Engineer: The target is primosomal replication protein N: MNHLRFQGWVVSVNPLRYSPAGVAVCEIVLQHDSTVQQASLPRQLSFEVDAIAMGDTAVLLSSLEIGQFIDIHGFIAPLRKSSSRLILHIQSFQTPNAAPNVLV

The starting antibody Fv, numbered sequentially along each chain, is: VH: QITLKESGPTLVKPTQTLTLTCTFSGFKRNIPVLYGSWIRQPPGKALEWLASIWGSDKKTNNPSLKSRLTVTKDTSKNQVVLTMTNMDPVDTATYYCARLQSLPFGIYYFGIWGQGTLVTVSS VL: DIQMTQSPSSLSTSVGDRVTITCRASQDISNYLAWYQQKPGKAPKLLIYAASNLQSGVASRFSGSGSGTDFTFTISSLQPEDVATYFCQQFYDDLFTFGQGTKLEIK

Co-folded model of the target and the binder:
């Protein structure tokens, strides 16, 4: 099982590109802010993360604007097998009208 | 089209504290994802990065000046503020603010710059 | 503690000539390098990011290459409007460093 739900603000959107096989690819940066419970204590999280989408999701992702809030479903994996850096792989996303509970 | 503008004093005396404000305009909405940087250029000399503030309020300062520099932001006003203590005539330069742009996979650069403001330090 | 060495410090060539400017980093910075153009009295303008990527709206005569420690910026055919000072800029370990600059003039 490798499935996650994640929310963030769009920081940047790379131009849509195509793999050698003709698959659309879009890369973005998300800023995440939340408060989580860890060891019975609240912990504030604030960080950037790289994300990628492929296929039709990439085409949709490429039209996002900087500062837009998005809610994603996907999985975590390296970009390629030689990389130790984990990124978010977006399978689907929604663009809520307003950020839930966090306006920073 | 996002634009940046520096504001603050153009003349300070040695030992005084400089405070410069960078105002970002052209956002469709006020957002918490405000990244900013300060870069200076003495007349006829190279660019020198001073400080950056990230969307997460992470702050980074040029190590050669870090005790003199404070960078803050006010996202409600779309402003990034630089404070530089103990000004000296060698600090005379054009001060630019720039949008720190964060791209996937650790790529960072200054894609949008203000027009710059010349700050002269003299008695 | 990364130093950037940019060369040459100045260059005078003719319209239509190929221009080459280099930056060398004191340690491996992968492709984390950008090139800027600064015309007299103006703020710098980004031309190239991630060593080789042309910024949107930048003329195709500009290009960049390299990785690791050695980076090259090229103007394939110099135009009169390219008179400017050019800077490389690296990012490593949350620190930004600019090269000393190359002043480009037309003979």
């Amino acid at each position: 099982m490798n499935h996650l739900r994640f929310q963030g603000w769009v920081v940047s959107v790379n131009p849509l590109r195509y793999s050698p096989a003709g698959v659309a690819v879009c890369e973005i940066v998300l800023q995440h802010d939340s408060t989580v419970q860890q060891a019975s204590l609240p912990r504030q999280l604030s960080f950037e993360v790289d994300a990628i989408a492929m296929g039709d999701t990439a085409v949709l992702l490429s039209s996002l604007e900087i500062g837009q809030f998005i809610d994603i479903h996907g999985f975590i994996a390296p970009l390629r097998k030689s990389s130790s850096r984990l990124i978010l792989h977006i399978q689907s996303f929604q663009t809520p009208n307003a950020a839930p509970n966090v306006l920073v | 089209q996002i634009t940046l503008k520096e504001s603050g004093p153009t003349l300070v005396k040695p030992t005084q504290t400089l405070t410069l404000t960078c105002t970002f305009s052209g956002f469709k909405r006020n957002i918490p994802v405000l990244y900013g940087s300060w870069i200076r250029q003495p007349p006829g000399k190279a660019l020198e990065w001073l400080a950056s503030i990230w969307g997460s309020d992470k702050k980074t300062n040029n190590p050669s000046l870090k005790s003199r520099l404070t960078v803050t932001k006010d996202t409600s006003k779309n402003q990034v503020v630089l404070t530089m203590t103990n000004m000296d005539p060698v600090d005379t330069a054009t001060y630019y603010c720039a949008r720190l742009q964060s791209l996937p996979f650790g790529i960072y650069y200054f894609g949008i710059w203000g027009q710059g403001t010349l700050v002269t330090v003299s008695s | 503690d990364i130093q950037m060495t940019q060369s040459p410090s100045s260059l005078s060539t003719s319209v239509g000539d190929r221009v080459t400017i280099t930056c060398r980093a004191s340690q491996d910075i992968s492709n984390y390098l950008a090139w800027y153009q600064q015309k007299p009295g103006k703020a710098p303008k980004l031309l190239i990011y991630a060593a080789s990527n042309l910024q949107s709206g930048v003329a195709s005569r500009f290009s960049g290459s390299g990785s690791g420690t050695d980076f090259t910026f090229t103007i394939s055919s110099l135009q009169p409007e390219d008179v400017a000072t050019y800077f490389c800029q690296q990012f490593y370990d949350d620190l930004f460093t600019f090269g000393q600059g190359t002043k480009l003039e037309i003979k």

Analyst: Every structure and every effect on binding here comes from computation rather than experiment.

Engineer: How do VH Lys28Ser and Ile31Tyr affect recognition of the target?

Analyst: Predicted recognition improves, making this candidate the incumbent. VH Tyr31 keeps isoleucine's contact with target Gly67, adds packing on Ile66 and hydrogen-bonds to the Val10 backbone. VH Ser28 gives up only a glancing contact with target Glu65. Tyrosine's reach and hydroxyl plausibly help, though neither substitution is tested alone.

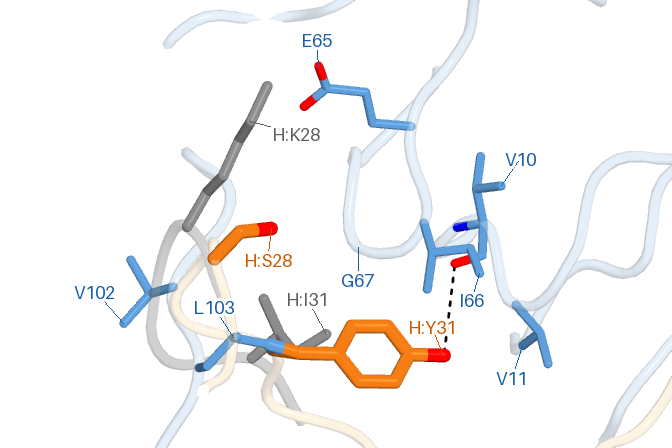
VH Ile31Tyr and Lys28Ser near target Val10, Glu65, Ile66 and Gly67, with old side chains gray, new ones orange and target residues blue. Dashes in these pictures mark polar contacts in a single prediction; a bond that most other predictions lack is treated as absent in the text.

Engineer: Do VH Tyr31Gln and Ser56Thr make the binder less effective?

Analyst: Yes, far less, by prediction. No reliable pose emerges to show why. At stake are the VH Tyr31 contacts and the backbone hydrogen bonds of VH Ser56 with target Gln31 and Ser46.

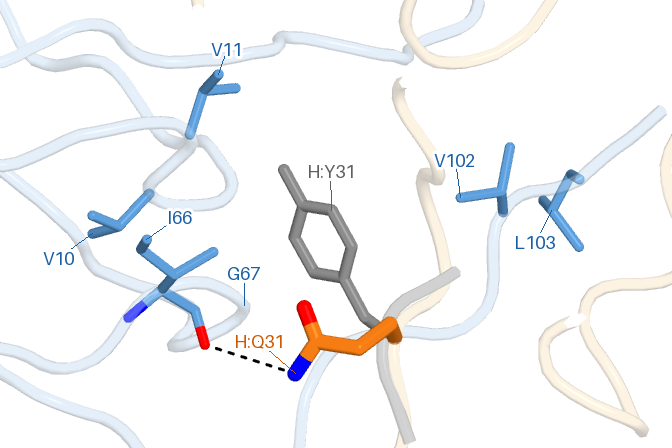
VH Tyr31Gln near target Val10, Ile66 and Gly67.

Engineer: Is the candidate with VH Ser28Val and Pro32Phe a better binder than the incumbent?

Analyst: No, it is predicted to be poorer. VH position 28 still lacks a steady contact. VH Phe32 trades proline's packing on target Trp9 for Ile66, while VH Tyr31 makes the opposite switch, so the added ring may merely displace its neighbour.

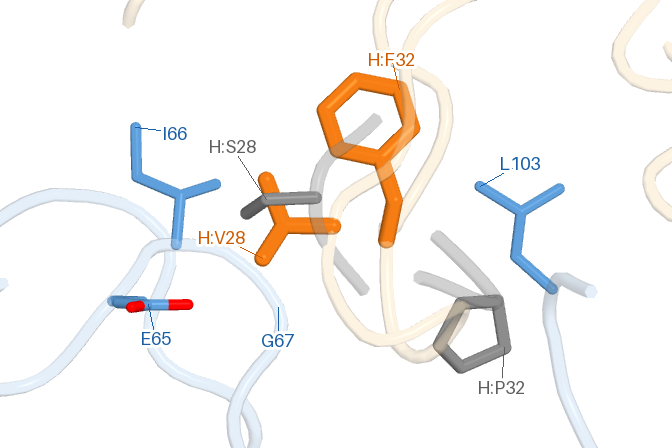
VH Pro32Phe and Ser28Val near target Glu65, Ile66 and Gly67, with the old binder overlaid on the new pose.

Engineer: What do VH Arg29Tyr and Ser56Thr do to recognition?

Analyst: Computed recognition suffers greatly, and the binder cannot be placed with confidence. Tyrosine cannot keep the salt bridge from VH Arg29 to target Glu65, but VH Ser56Thr also features in an earlier steep loss, so either could be responsible.

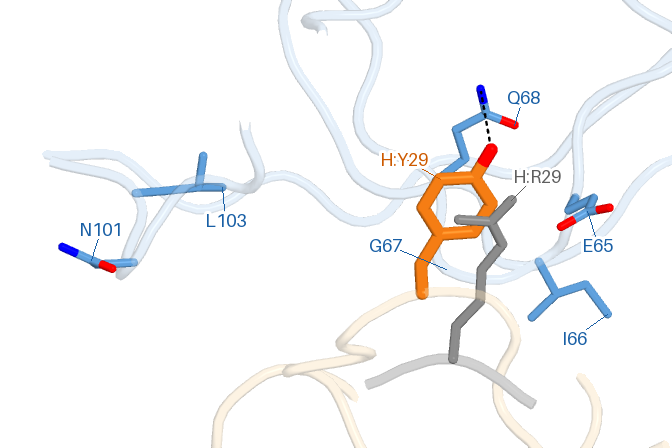
VH Arg29Tyr near target Glu65 and Gln68.

Engineer: Do VH Asn30Arg and Pro32Met weaken binding?

Analyst: No, modelled binding is about equal, and the incumbent stays. Neither residue at VH position 30 engages steadily. VH Met32 lies against target Ile66 and Gly67 instead of Trp9, apparently an even exchange.

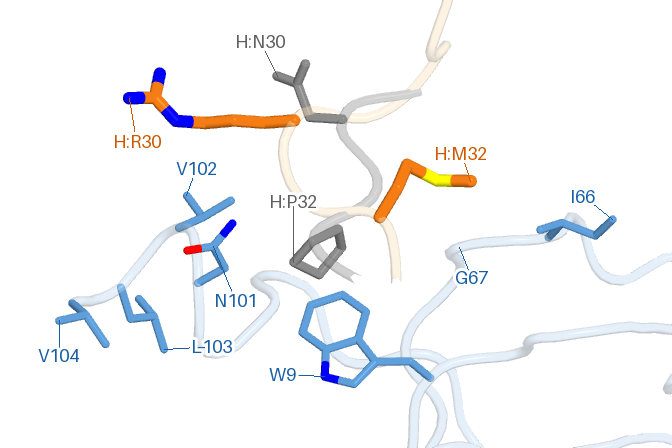
VH Pro32Met and Asn30Arg near target Trp9, Ile66 and Gly67.

Engineer: Does the candidate with VH Ser56Phe and Phe105Trp beat the incumbent?

Analyst: No, its predicted binding is far poorer. VH Trp105 keeps phenylalanine's contacts with target Glu27, Asp50, Leu79 and Ile87. VH Phe56 packs against target Trp9, Gln31, Asp33 and Val102, and VH Tyr35 gains a hydrogen bond to target Gln31, but serine's backbone hydrogen bonds disappear. The new contacts seem not to compensate.

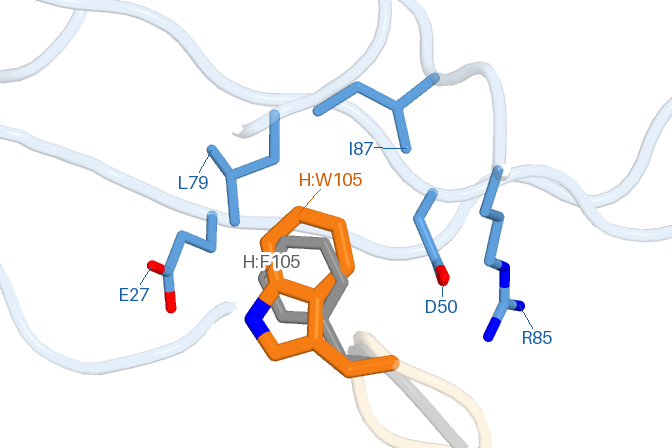
VH Phe105Trp near target Glu27, Asp50, Leu79 and Ile87.

Engineer: How does recognition respond to VH Asn30Ile and Leu103Tyr?

Analyst: It is predicted to fall sharply. VH Asn30 has no steady contact to lose, and VH Leu103 only grazes target Ser12, Asn14 and Val29. Tyrosine may fit badly there, but there is no dependable pose to confirm that.

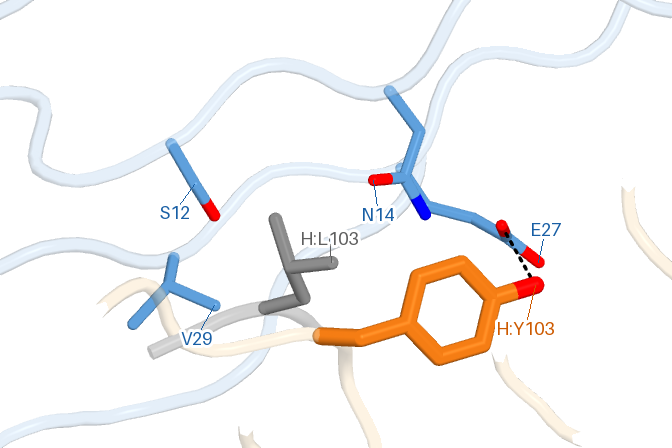
VH Leu103Tyr near target Ser12, Asn14 and Val29.

Engineer: Do VH Ser56Gly and Ser102Tyr render the binder less effective?

Analyst: Yes, much less in the model, with its placement uncertain. In the incumbent, VH Ser102 hydrogen-bonds to target Glu48 and makes a backbone hydrogen bond to Ser12. A ring might crowd that site, while glycine might loosen CDR-H2.

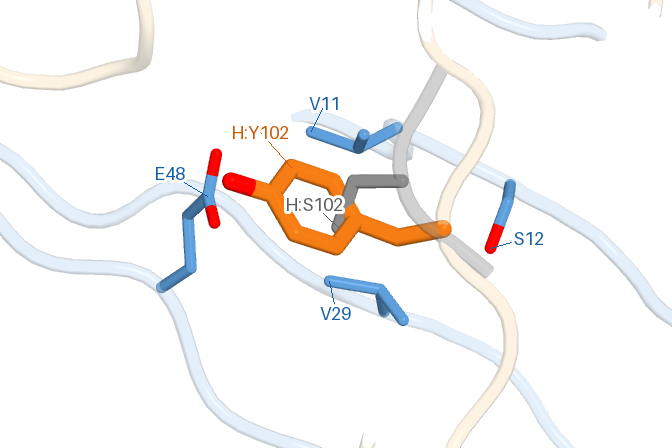
VH Ser102Tyr near target Ser12 and Glu48.

Engineer: Is the version with VH Arg29Ile and Leu103Asn the better binder?

Analyst: No, it is expected to be far poorer. It removes the charge that pairs with target Glu65 and puts a polar group where leucine brushes target Val29. Without a trustworthy pose, the cause stays open.

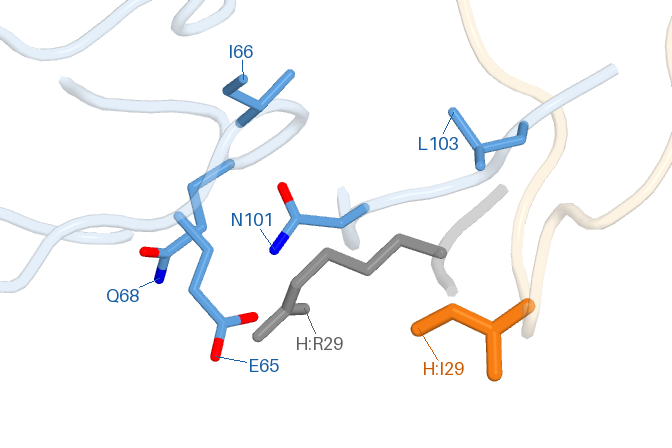
VH Arg29Ile near target Glu65, Ile66 and Gln68, with the candidate overlaid on the earlier design's pose.

Engineer: What is the effect of VH Arg29Leu and Ser102Val on recognition?

Analyst: Predicted recognition improves, and both enter the incumbent. VH Leu29 exchanges the salt bridge for packing on target Gly67 and Gln68. VH Val102 loses the hydrogen bond to target Glu48 but keeps the backbone bond to Ser12. VH Tyr31 moves from target Ile66 and Gly67 to Trp9 and Val102 and hydrogen-bonds to Gln31, while VH Pro32 leaves target Trp9. The lost polar contacts therefore look dispensable, though the credit cannot be divided.

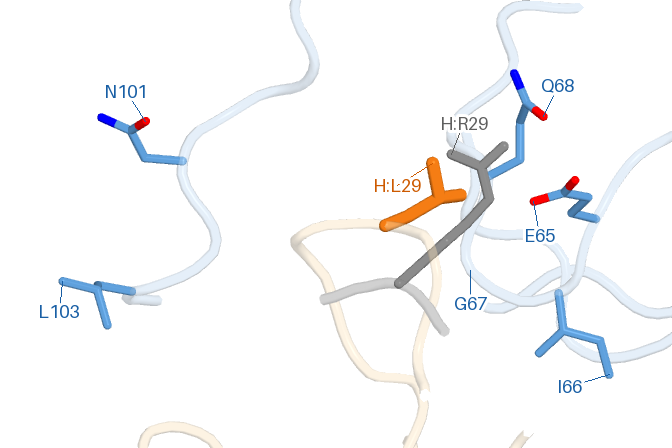
VH Arg29Leu near target Glu65, Gly67 and Gln68.

Engineer: Do VH Asn30Gly and VL Tyr92Leu make binding less effective?

Analyst: No, more effective by prediction, so both carry forward. Neither position touches the target steadily, before or after. VH Tyr31 loses its bond to target Gln31, and VH Val33 its packing on target Val11. The contacts do not explain the gain.

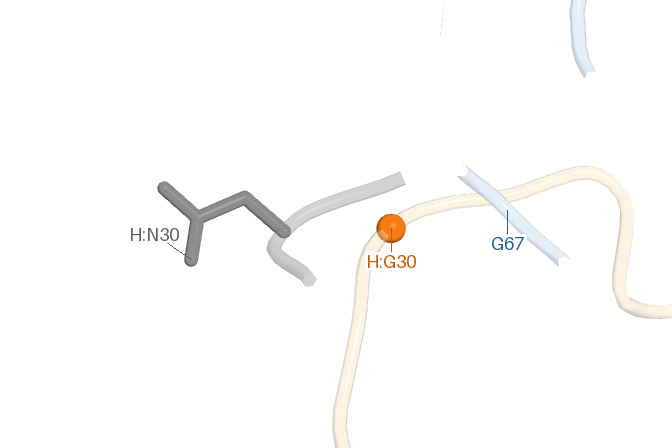
VH Asn30Gly near target Gly67.

Engineer: Does the candidate with VH Leu29Gly and Leu103Val bind better than this incumbent?

Analyst: No, computed binding is far poorer. VH Gly29 loses what is by now a faint contact with target Glu65 and Ile66, and VH Val103 still skims target Ser12, Asn14 and Val29, but not Asp50. VH Ser28 and Val33 gain contacts, yet VH Gly55 loses its backbone hydrogen bond to target Gln31, which may matter more.

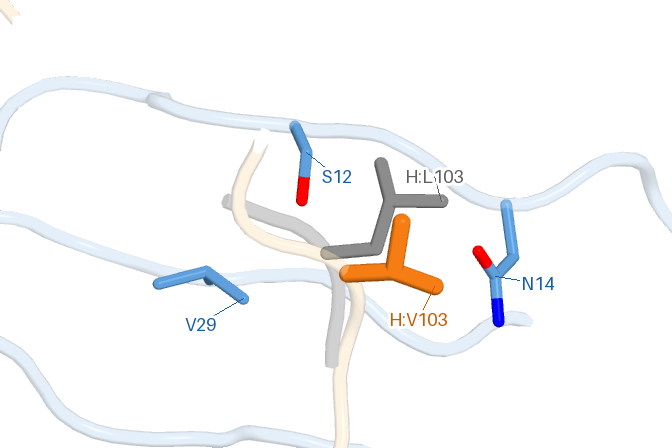
VH Leu103Val near target Ser12, Asn14 and Val29.

Engineer: How do VH Trp54Tyr and Ser56Arg change recognition?

Analyst: Modelled recognition suffers badly. VH Tyr54 hardly reaches target Glu48, where tryptophan packs. VH Arg56 rests on target Asp33 and Ser46, dropping serine's current hydrogen bonds to Glu48 and packing on Phe47. VH Tyr35 and Gly55 also lose their bonds to target Gln31. Gains elsewhere apparently cannot replace this network.

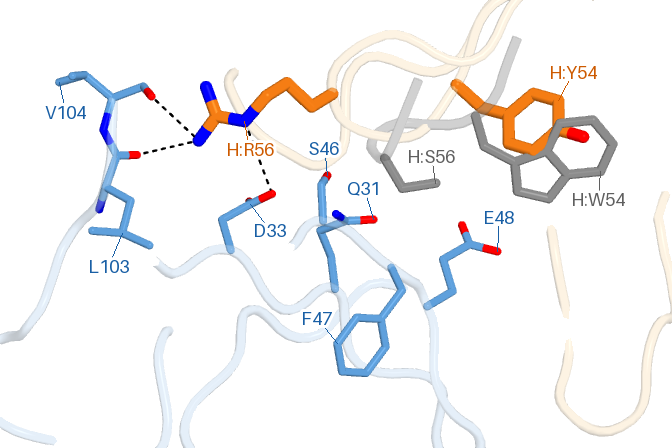
VH Ser56Arg and Trp54Tyr near target Gln31, Asp33, Ser46 and Glu48.

Engineer: Do VH Ser56Glu and Pro104Ala impair binding?

Analyst: Yes, severely, in a prediction that yields no convincing pose. Glutamate could repel target Glu48, and alanine removes the proline ring that sits against target Asn14, Glu27, Ile28 and Val29.

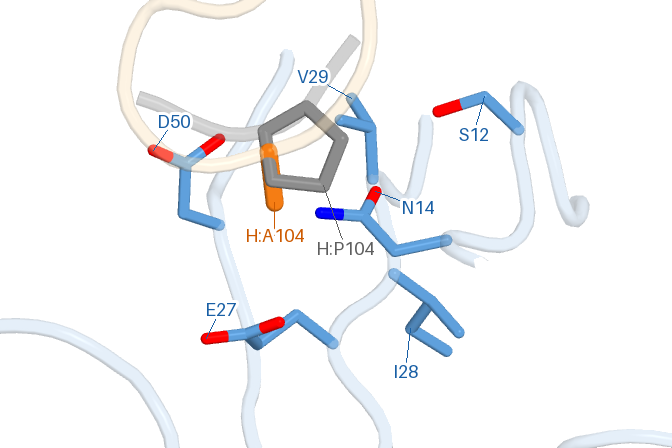
VH Pro104Ala near target Asn14, Glu27, Ile28 and Val29.

Engineer: Does pairing VH Trp54Leu with Pro104Ala give a better binder than the incumbent?

Analyst: No, a far poorer one is predicted. VH Leu54 loses target Glu48. VH Ala104 keeps target Glu27 and Ile28, adding Asp50 and a backbone hydrogen bond to Asn14, but loses Val29. The bonds from VH Tyr35 and Gly55 to target Gln31 vanish again, suggesting wider disruption.

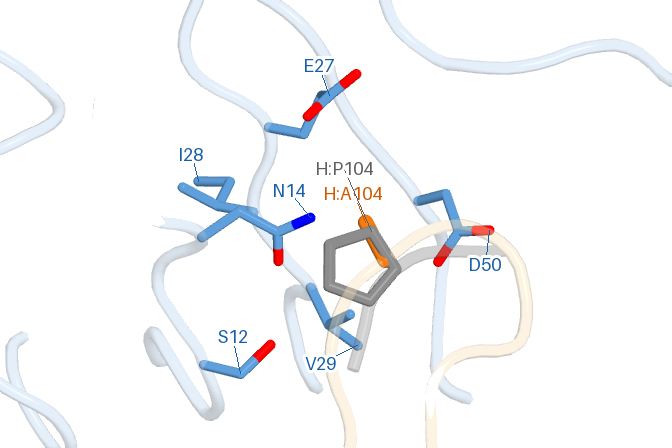
VH Pro104Ala near target Asn14, Val29 and Asp50.

Engineer: What happens to recognition with VH Leu29Tyr and Pro32Leu?

Analyst: It declines in the model. Both positions gain contact, VH Tyr29 hydrogen-bonding to target Gln68 and VH Leu32 meeting target Ile66. However, VH Trp54, Gly55 and Ser56 lose contacts with target Glu48, Gln31 and Phe47 respectively, so CDR-H1 may gain at the expense of CDR-H2.

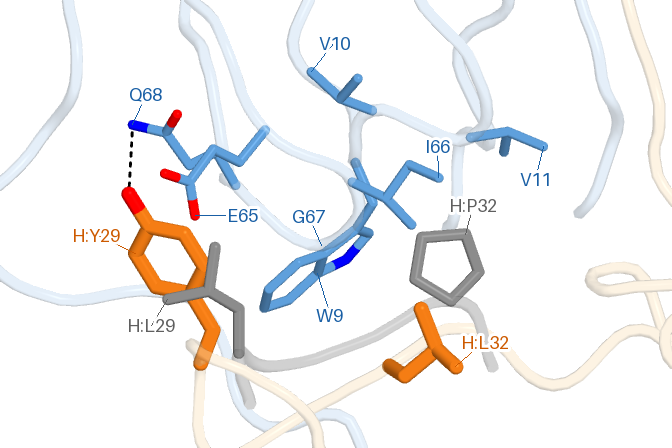
VH Leu29Tyr and Pro32Leu near target Ile66 and Gln68.

Engineer: Is the binder less effective with VH Tyr31Phe and Tyr35Leu?

Analyst: Yes, predicted binding drops steeply, and the pose is unresolved. VH Phe31 could in principle still pack on target Trp9, but VH Leu35 cannot supply tyrosine's hydrogen bonds to target Gln31 and Glu48, making it the likelier cause.

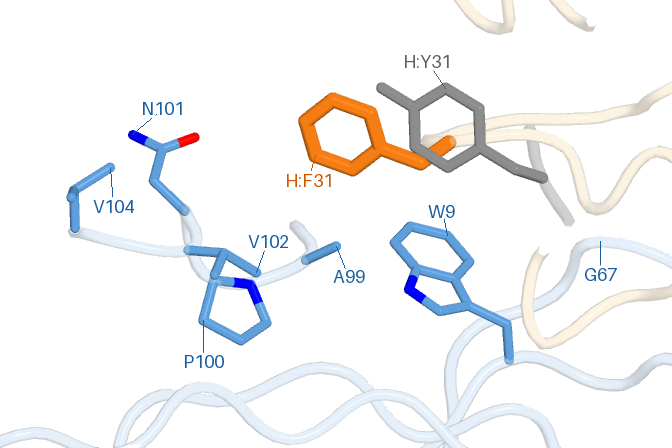
VH Tyr31Phe near target Trp9 and Val102.

Engineer: Is the candidate with VH Val102Asn and Leu103His better than the incumbent?

Analyst: No, it is expected to bind far more poorly. Polar replacements for these hydrophobic residues might disturb the backbone bond from VH position 102 to target Ser12, though no reliable pose shows this.

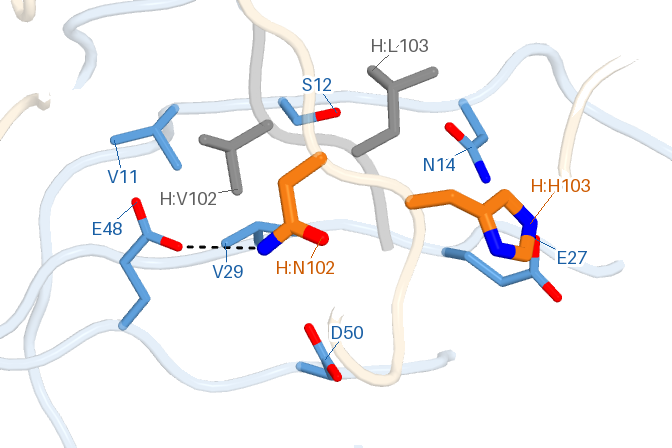
VH Val102Asn and Leu103His near target Ser12, Asn14 and Val29.

Engineer: Which design is best overall?

Analyst: The one carrying VH Lys28Ser, Arg29Leu, Asn30Gly, Ile31Tyr and Ser102Val with VL Tyr92Leu, predicted to bind far better than the start: VH: QITLKESGPTLVKPTQTLTLTCTFSGFSLGYPVLYGSWIRQPPGKALEWLASIWGSDKKTNNPSLKSRLTVTKDTSKNQVVLTMTNMDPVDTATYYCARLQVLPFGIYYFGIWGQGTLVTVSS VL: DIQMTQSPSSLSTSVGDRVTITCRASQDISNYLAWYQQKPGKAPKLLIYAASNLQSGVASRFSGSGSGTDFTFTISSLQPEDVATYFCQQFLDDLFTFGQGTKLEIK

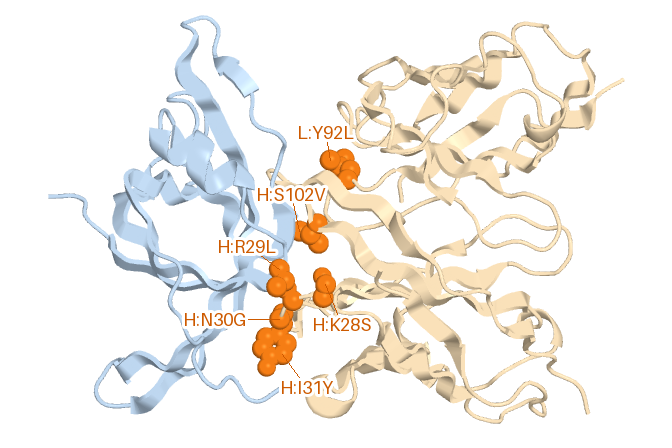
The final complex, with the target pale blue, the binder pale orange and side chains that differ from the start as orange spheres.

Engineer: What does this target want from a binder?

Analyst: The predictions favor VH loops that pack and hydrogen-bond against its strands. Aromatic VH Tyr31 covers target Trp9, while VH Tyr35 packs on target Val11 and bonds to Gln31 and Glu48. Large VH Trp54 rests on target Glu48, and small VH Gly55 and Ser56 make backbone bonds to target Gln31 and Glu48 respectively. In CDR-H3, compact VH Val102 makes a backbone bond to target Ser12, rigid VH Pro104 fits against target Asn14 and Glu27 to Val29, and aromatic VH Phe105 reaches target Asp50, Leu79 and Ile87.

The predictions disfavor replacing VH Ser56, Trp54, Pro104, Tyr35 or even the lightly touching Leu103, and extra bulk at VH position 32 brings no gain. Because substitutions come in pairs, each of these preferences remains an inference.